The starting design was an 83-residue minibinder directed against the bacterial ribosomal silencing factor RsfS.

Target sequence: MDSADLMRLAKLAIEEKKGEDVVVFQVASRVGYTDYIIVATGQNRRHVEAIVEEVRGKLVQNKQEIVGVEGREQGEWVLLDAGDLVVHVMQPATRDYYHLDQAWADCKIEVA

Starting binder: MREIKDIIREINHEHGLIANLIRSENAEEYASSVPGGIIFVSEDGDAYLIIQPNSPESDEEFLENASEELIELGEEIIELVDQ

The predicted pose of the binder on its target:
């Protein structure tokens, strides 16, 4: 699966679980460790977990290797590393505190 | 020789942290405003590596207890960026 298809599959999974404020950054030519970064909001710990599990499950169903998942214990900021895609799922207060979206503001893309 | 992605993955998954390597027009402004974290900057100022815990409540403890090994990993990434 190419990295754009991987990104689209993950974005659909997030939306299916009603993830909010979903933003996609294309970073392939910039950072050298991944091609796409997605940032999304889950309203609470359980919502964050539901989004993360749906993304992970959909990727695995499509034979995508998951490199690692960090932060599930606390559920405030979860990183899912799928190699050519990294997904961040954060609770609202945590997303506001770190304002991670600003890191790659000039890399933001619109996904149809 | 290790690649940047291998070292990022070690920081994330062996140390349980969140590493972001940022090379964007906003990188300097973002790095100056982001709370917490250990920040590494490339020699020419083009790239920033930011290593953070996964919770605001952990920021102070993380900064106080950052290991020499973690610092060396971050420095290794920056050396590779500078090449």
């Amino acid at each position: 699966m190419d990295s754009a298809d991987l990104m689209r599959l993950a974005k659909l999974a997030i939306e299916e679980k009603k993830g909010e404020d979903v933003v996609v950054f294309q970073v392939a030519s910039r950072v050298g460790y991944t091609d796409y970064i997605i940032v999304a909001t889950g309203q609470n710990r359980r919502h964050v977990e539901a989004i993360v599990e749906e993304v992970r499950g959909k990727l695995v169903q499509n034979k995508q290797e998951i490199v690692g998942v960090e932060g599930r214990e606390q559920g405030e900021w979860v990183l899912l590393d799928a190699g050519d895609l990294v997904v961040h799922v954060m609770q609202p207060a945590t997303r506001d505190y770190y304002h991670l979206d600003q890191a790659w503001a000039d890399c933001k893309i619109e996904v149809a | 020789m290790r690649e940047i992605k291998d070292i990022i993955r070690e920081i994330n998954h062996e140390h349980g942290l969140i590493a972001n390597l940022i090379r964007s027009e906003n990188a300097e402004e973002y790095a100056s405003s982001v709370p917490g974290g250990i920040i590494f900057v490339s020699e020419d100022g083009d790239a920033y590596l930011i290593i953070q815990p996964n919770s605001p409540e952990s920021d102070e403890e993380f900064l106080e207890n950052a290991s020499e090994e973690l610092i060396e990993l971050g420095e290794e990434i920056i050396e590779l960026v500078d090449q």

The binder's first helix lay against the target's Tyr33 and the strand residues Val67, Glu70 and Asp81. Its first strand ran past the target's Trp77, Leu79 and Trp104, while its second and third helices met the target's surface from Thr94 to Ala103. All structures here were computed, and every verdict on binding rests on those predictions rather than on measurement. Each step altered the current lead, initially the starting design.

The first step changed asparagine 20 to serine and serine 55 to glutamate, and owing to this pair the predicted complex weakened. On the first strand, Ser20 still touched the target's Trp104. In a loop, Glu55 lost serine's hydrogen bond to the target's Gln74 and brought a negative charge near its Glu76. Repulsion was plausible, although the substitutions were not separated.

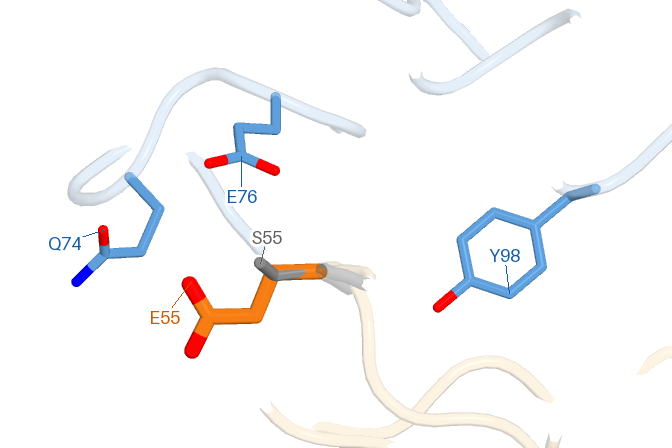
Serine 55 to glutamate near the target's Gln74, Glu76 and Tyr98, with the old side chain gray, the new one orange and target residues blue. Each close-up shows one of several predicted models, with close polar atoms joined by dashes; some don't hold up in repeat predictions, and the text doesn't count them.

Histidine 13 to asparagine and proline 56 to asparagine, applied together, yielded a looser binder in the model. From the first helix, His13 had packed against the target's Val67, Gly68 and Glu70 and hydrogen-bonded to its Glu70 and Asp81; the shorter asparagine hardly reached this surface. In the third helix, Asn56 traded proline's packing on the target's Thr94, Tyr97 and Tyr98 for a backbone hydrogen bond to its Glu76. Either loss could have been responsible.

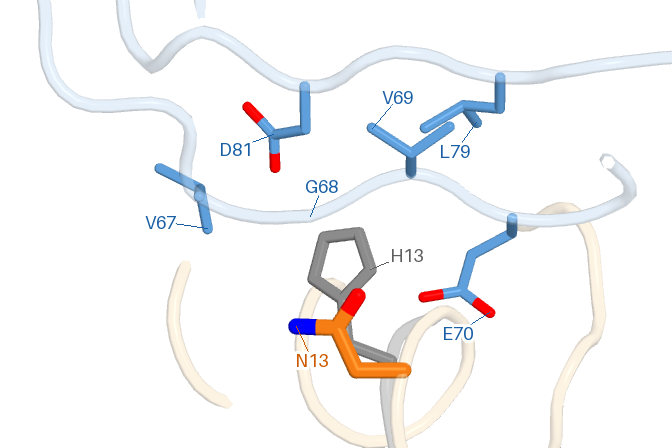
Histidine 13 to asparagine beside the target's Val67, Gly68, Glu70 and Asp81.

With asparagine 20 to valine introduced, the predicted affinity fell. Valine touched the target's Leu100 as well as Trp104, but the binder's neighbouring Leu21 lost its backbone hydrogen bond to the target's Tyr33, and Ile22 its packing on the target's Trp104. The added hydrophobic contact may have come at the expense of the strand's seating.

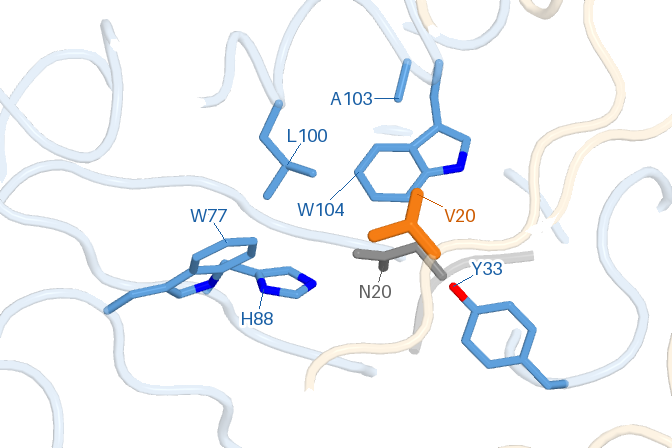
Asparagine 20 to valine near the target's Leu100 and Trp104.

According to the structural model, isoleucine 18 to alanine with isoleucine 22 to arginine decreased binding greatly. Both sat on the first strand. Ala18 kept contact with the target's Trp77 but no longer reached its Leu79. Arg22 retained packing on the target's Ala103 and Trp104 and formed a salt bridge with its Asp106, yet approached its positively charged Arg30. The new ion pair apparently could not offset the accompanying costs.

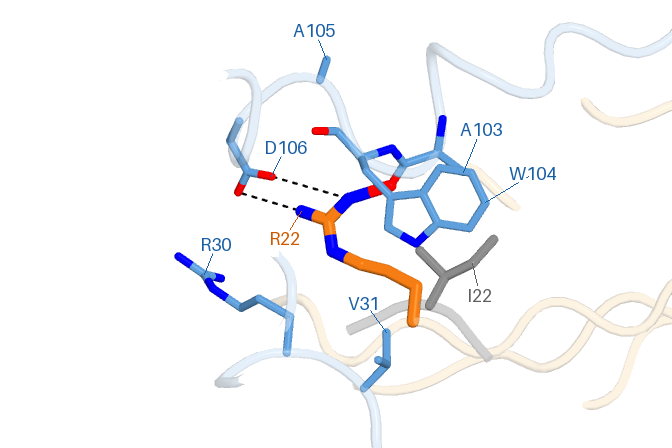
Isoleucine 22 to arginine among the target's Arg30, Ala103, Trp104 and Asp106.

The binder bearing proline 35 to valine and glutamine 52 to tyrosine was predicted to engage the target about as tightly as the current lead, which was retained. In its loop, Val35 kept the target's Tyr97 but lost proline's contacts with Tyr98 and His99. On the third strand, Tyr52 packed against the target's Trp77 and Tyr98 as glutamine had, so the ring found no new partner.

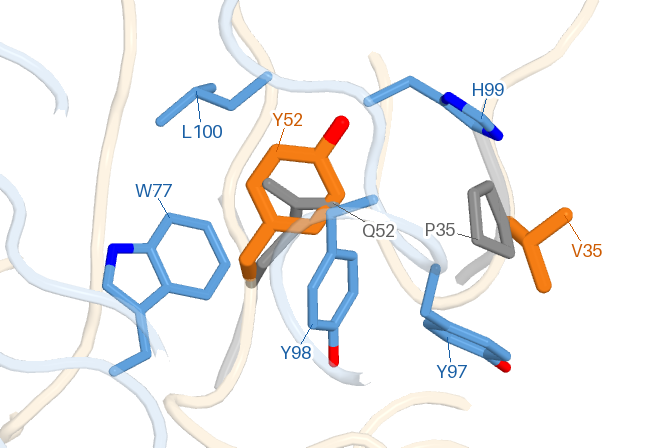
Glutamine 52 to tyrosine and proline 35 to valine near the target's Trp77, Tyr97, Tyr98 and His99.

For asparagine 20 to aspartate, the short answer was likely worse binding. Aspartate still packed on the target's Trp104, but the backbone hydrogen bond from the binder's Leu21 to the target's Tyr33 again disappeared. Small, hydrophobic and acidic replacements had now all appeared in poorer designs, suggesting that asparagine's neutral amide suited this site particularly well.

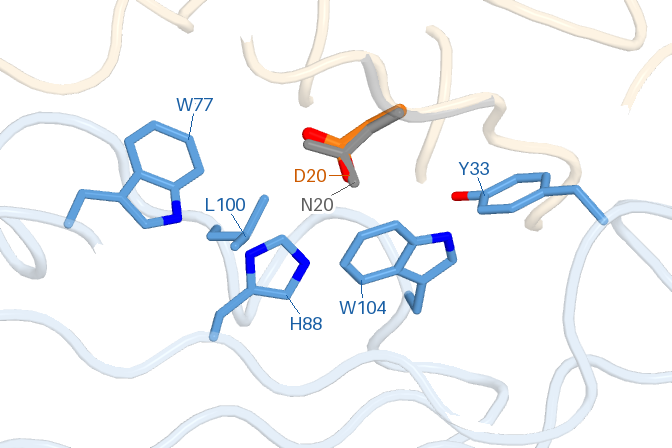
Asparagine 20 to aspartate near the target's Tyr33 and Trp104.

Owing to asparagine 12 to tyrosine, the modelled complex weakened. This first-helix position had only grazed the target's Glu70 and Leu79, whereas tyrosine packed on its Leu79 and Asp81. The binder's Arg9 left the target's Val67 and gained hydrogen bonds to the backbone of its Tyr33 and Gly83, while the Leu21 backbone bond was lost. These mixed changes did not clearly explain the decline.

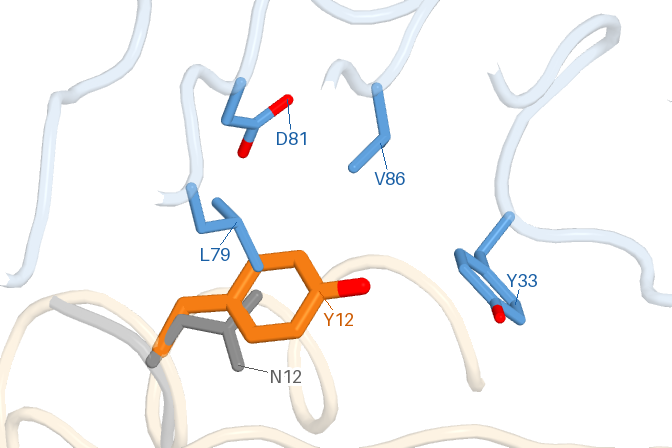
Asparagine 12 to tyrosine beside the target's Leu79 and Asp81.

Serine 24 to glutamate and tyrosine 30 to histidine together gave a binder expected to hold more loosely. In the loop after the first strand, Ser24 had hydrogen-bonded to the backbone of the target's Ala103. In the second helix, Tyr30 had bonded to the backbone of the target's Tyr98 and packed on its His99, Leu100, Gln102 and Ala103. Both replacements made only marginal contact, probably loosening this edge of the interface.

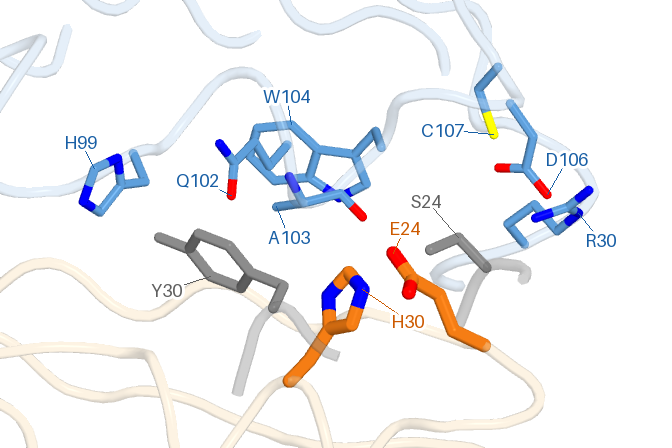
Tyrosine 30 to histidine and serine 24 to glutamate near the target's His99, Gln102, Ala103 and Trp104.

With isoleucine 8 to tyrosine introduced, the computed affinity held roughly steady, and the substitution was not adopted. Both side chains packed from the first helix onto the target's Tyr33. The binder's Ile4 gained contact with the target's Gly32, but Arg9 lost its salt bridge to the target's Asp81, so gains and losses may have cancelled.

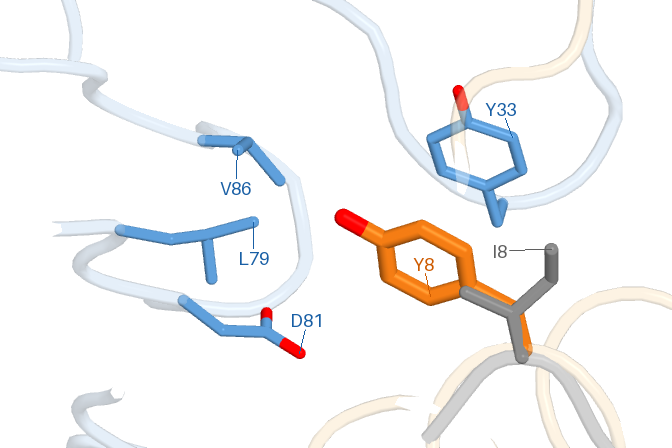
Isoleucine 8 to tyrosine beside the target's Tyr33.

In the structural model, leucine 21 to aspartate with arginine 23 to glutamate sharply decreased binding. Leu21 had packed on the target's Tyr33 and bonded to it through the backbone. Asp21 instead bonded to the backbone of the target's Gly32 and lay against its Val31 and Tyr33, where a carboxylate would probably be costly to strip of water. In the adjoining loop, Glu23 kept the backbone bond to the target's Arg30 but lost the packing against it.

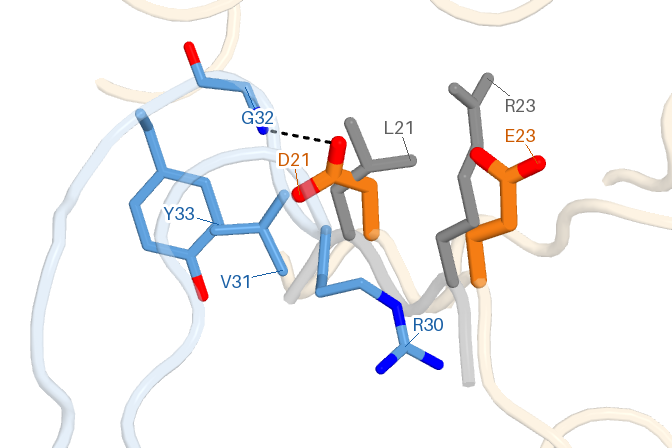
Leucine 21 to aspartate and arginine 23 to glutamate along the target's Arg30, Val31, Gly32 and Tyr33.

The binder bearing alanine 19 to glutamate and glutamate 25 to arginine was predicted to engage the target far less tightly than the current lead. Ala19, on the first strand, had lightly brushed the target's Tyr33, while the loop residue Glu25 had packed on and backbone-bonded to the target's Asp106 despite their like charges. Arginine might have relieved that repulsion, but the variant could not be placed reliably, leaving its contacts unknown.

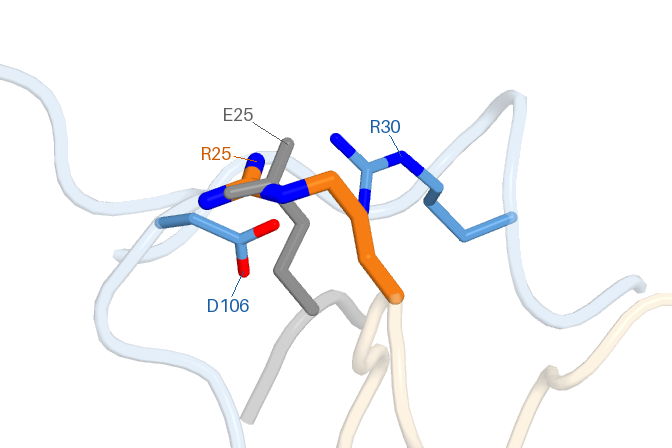
Glutamate 25 to arginine near the target's Arg30 and Asp106, with the variant laid onto the earlier design's pose.

For lysine 5 to arginine, the prediction was essentially no change in binding, and the current lead stood. Arginine preserved this first-helix position's packing on the target's Tyr33, adding a hydrogen bond to that residue's backbone and a salt bridge with the target's Asp84. Competition from water may have left these polar contacts with little net value.

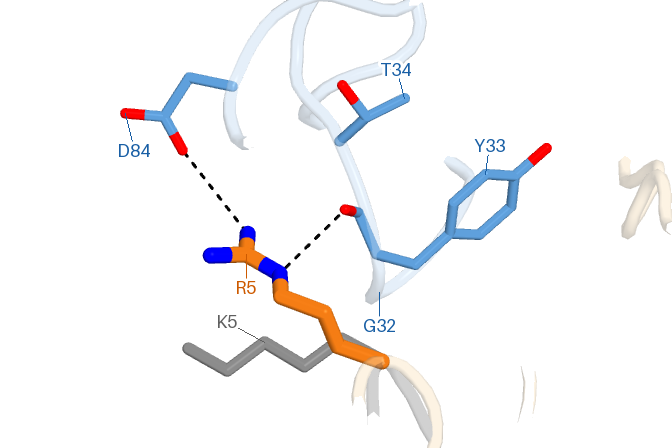
Lysine 5 to arginine near the target's Tyr33 and Asp84.

Owing to alanine 19 to glutamate combined with leucine 21 to arginine, the predicted complex weakened severely. Two nonpolar strand residues near the target's Tyr33 became charged, and again no dependable binding pose emerged. Glu19 was common to both such cases, which made it suspect, although it was never tested alone. Both charged replacements of Leu21 had also appeared in much poorer designs.

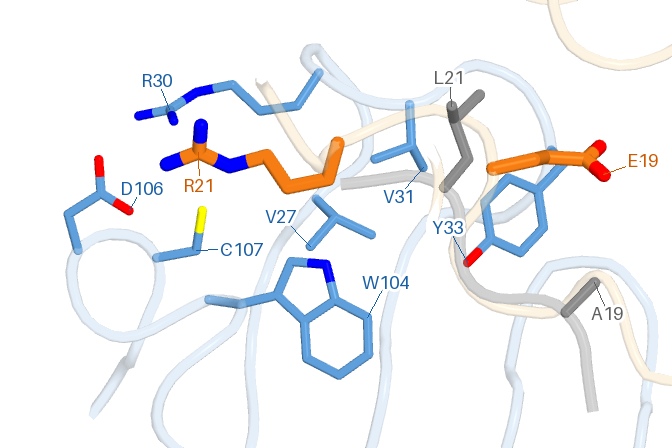
Leucine 21 to arginine and alanine 19 to glutamate near the target's Val31, Tyr33 and Trp104, with the variant laid onto the earlier design's pose.

Asparagine 12 to tryptophan and aspartate 59 to glutamate, applied together, yielded a tighter predicted binder, which became the current lead. Where asparagine had made little contact, the indole packed on the target's Tyr33, Leu79, Asp81 and Val86, plausibly covering a largely hydrophobic patch. In the third helix, Glu59 preserved hydrogen bonds to the target's Tyr97 and Tyr98 while shifting its packing from the latter to the former. The binder's Arg9 gained bonds to the target's Tyr33 and Gly83 backbone, though it had also done so in poorer variants.

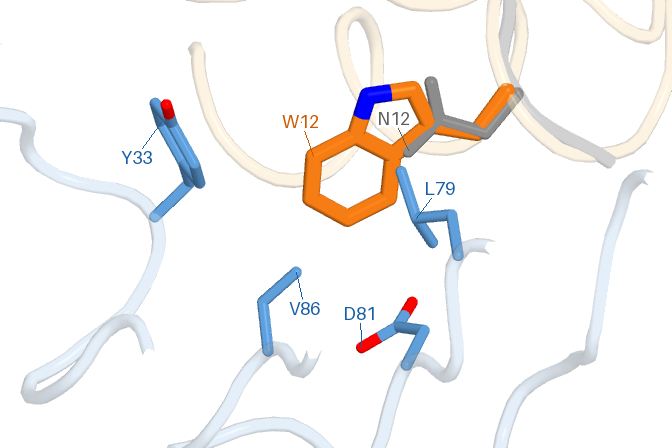
Asparagine 12 to tryptophan among the target's Tyr33, Leu79, Asp81 and Val86.

With tryptophan 12 to tyrosine introduced, the predicted affinity fell. Tyrosine retained the target's Leu79 and Asp81 but missed its Tyr33 and Val86. Because Glu59 remained, this step isolated tryptophan's advantage over tyrosine. Since tyrosine had also fared worse than asparagine, the site seemed to reward spanning the whole patch, rather than aromatic character alone.

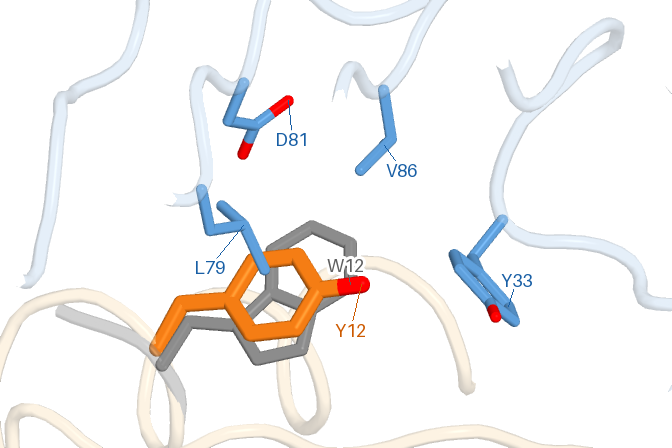
Tryptophan 12 to tyrosine among the target's Tyr33, Leu79, Asp81 and Val86.

According to the model, arginine 9 to lysine decreased binding. Lysine kept the salt bridge from the first helix to the target's Asp81, but lost the packing on it and the hydrogen bonds to the backbone of the target's Tyr33 and Gly83. Charge alone seemed insufficient, presumably because arginine's broad guanidinium group could serve several acceptors at once.

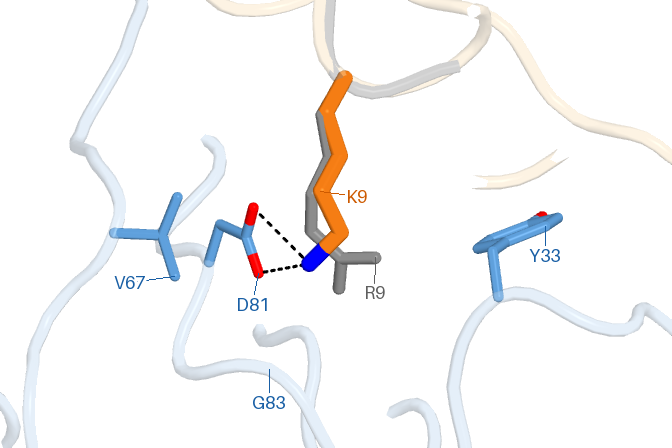
Arginine 9 to lysine near the target's Tyr33, Asp81 and Gly83.

The binder bearing isoleucine 18 to valine was expected to engage the target about as tightly as the current lead, and was not carried forward. Unlike alanine earlier, valine still packed on both Trp77 and Leu79 of the target, suggesting that a branched hydrophobic side chain of either length sufficed.

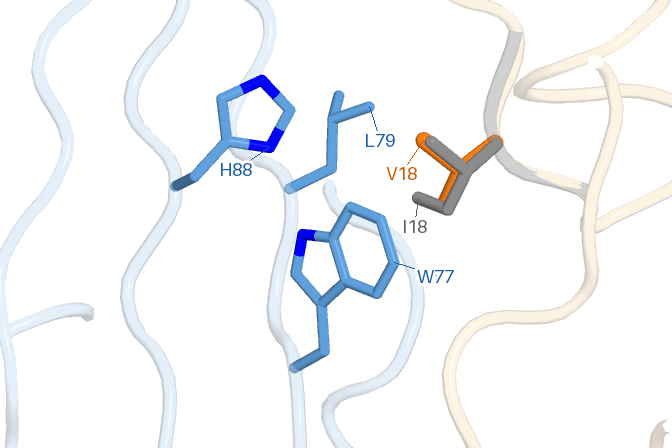
Isoleucine 18 to valine beside the target's Trp77 and Leu79.

For isoleucine 7 to valine, the verdict was likely better binding, and this variant became the current lead. Neither side chain at this first-helix position made persistent contact with the target, so the contacts did not explain the gain. An indirect effect on the binder's own packing was possible.

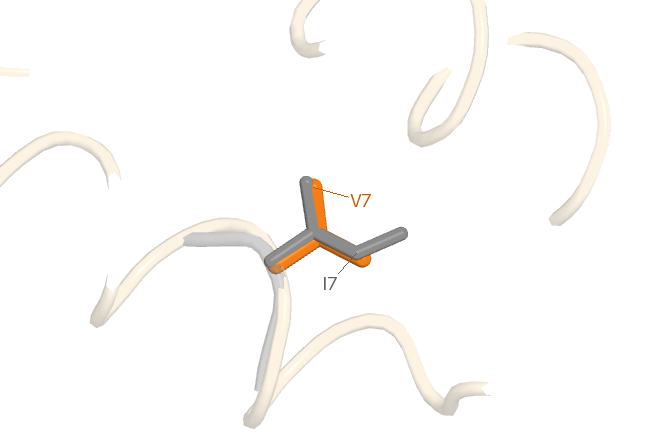
Isoleucine 7 to valine, with no target residue close enough to be drawn.

Following isoleucine 4 to tyrosine and serine 33 to asparagine, the predicted complex stayed about as strong as before, and neither substitution was kept. Where isoleucine had skimmed the target from the first helix, Tyr4 packed on the target's Tyr33 and hydrogen-bonded to its Gly32 backbone. In the second helix, Asn33 lost the backbone bond to the target's His99, so the two effects may have balanced.

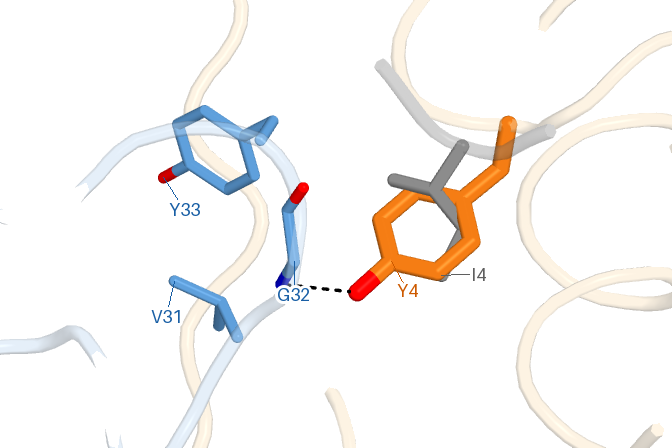
Isoleucine 4 to tyrosine near the target's Val31, Gly32 and Tyr33.

The best design overall carried isoleucine 7 to valine, asparagine 12 to tryptophan and aspartate 59 to glutamate. Its interface was modelled with confidence, and it was predicted to bind better than the starting design.

Final binder: MREIKDVIREIWHEHGLIANLIRSENAEEYASSVPGGIIFVSEDGDAYLIIQPNSPESEEEFLENASEELIELGEEIIELVDQ

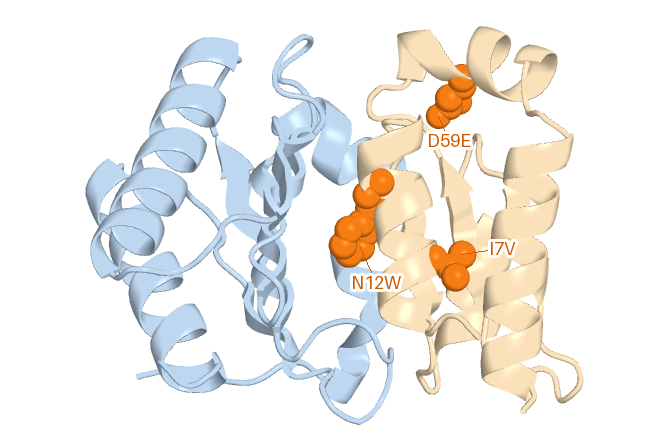
The whole final complex, with the target pale blue, the binder pale orange and the side chains that differ from the start as orange spheres.

Taken together, the predictions favored a first helix with tryptophan at position 12, spanning the target's Tyr33, Leu79 and Val86, and arginine at 9, engaging the target's Asp81 and nearby backbone. Valine was preferred at 7 for unclear reasons. On the first strand, they favored isoleucine or valine at 18, against the target's Trp77 and Leu79, and asparagine at 20, beside its Trp104.

Evidence from paired substitutions was less certain, but supported keeping the binder's Ala19, Leu21 and Ile22 nonpolar, His13 against the target's Glu70 and Asp81, and Ser24 and Tyr30 bonded to the target's backbone. It also supported the binder's Pro56, with an acidic residue at 59, against the target's Tyr97 and Tyr98. The predictions argued against tyrosine at 12, lysine at 9, new charges on the first strand and, tentatively, glutamate at 55 near the target's Glu76, and they gave no assurance that an extra salt bridge would help.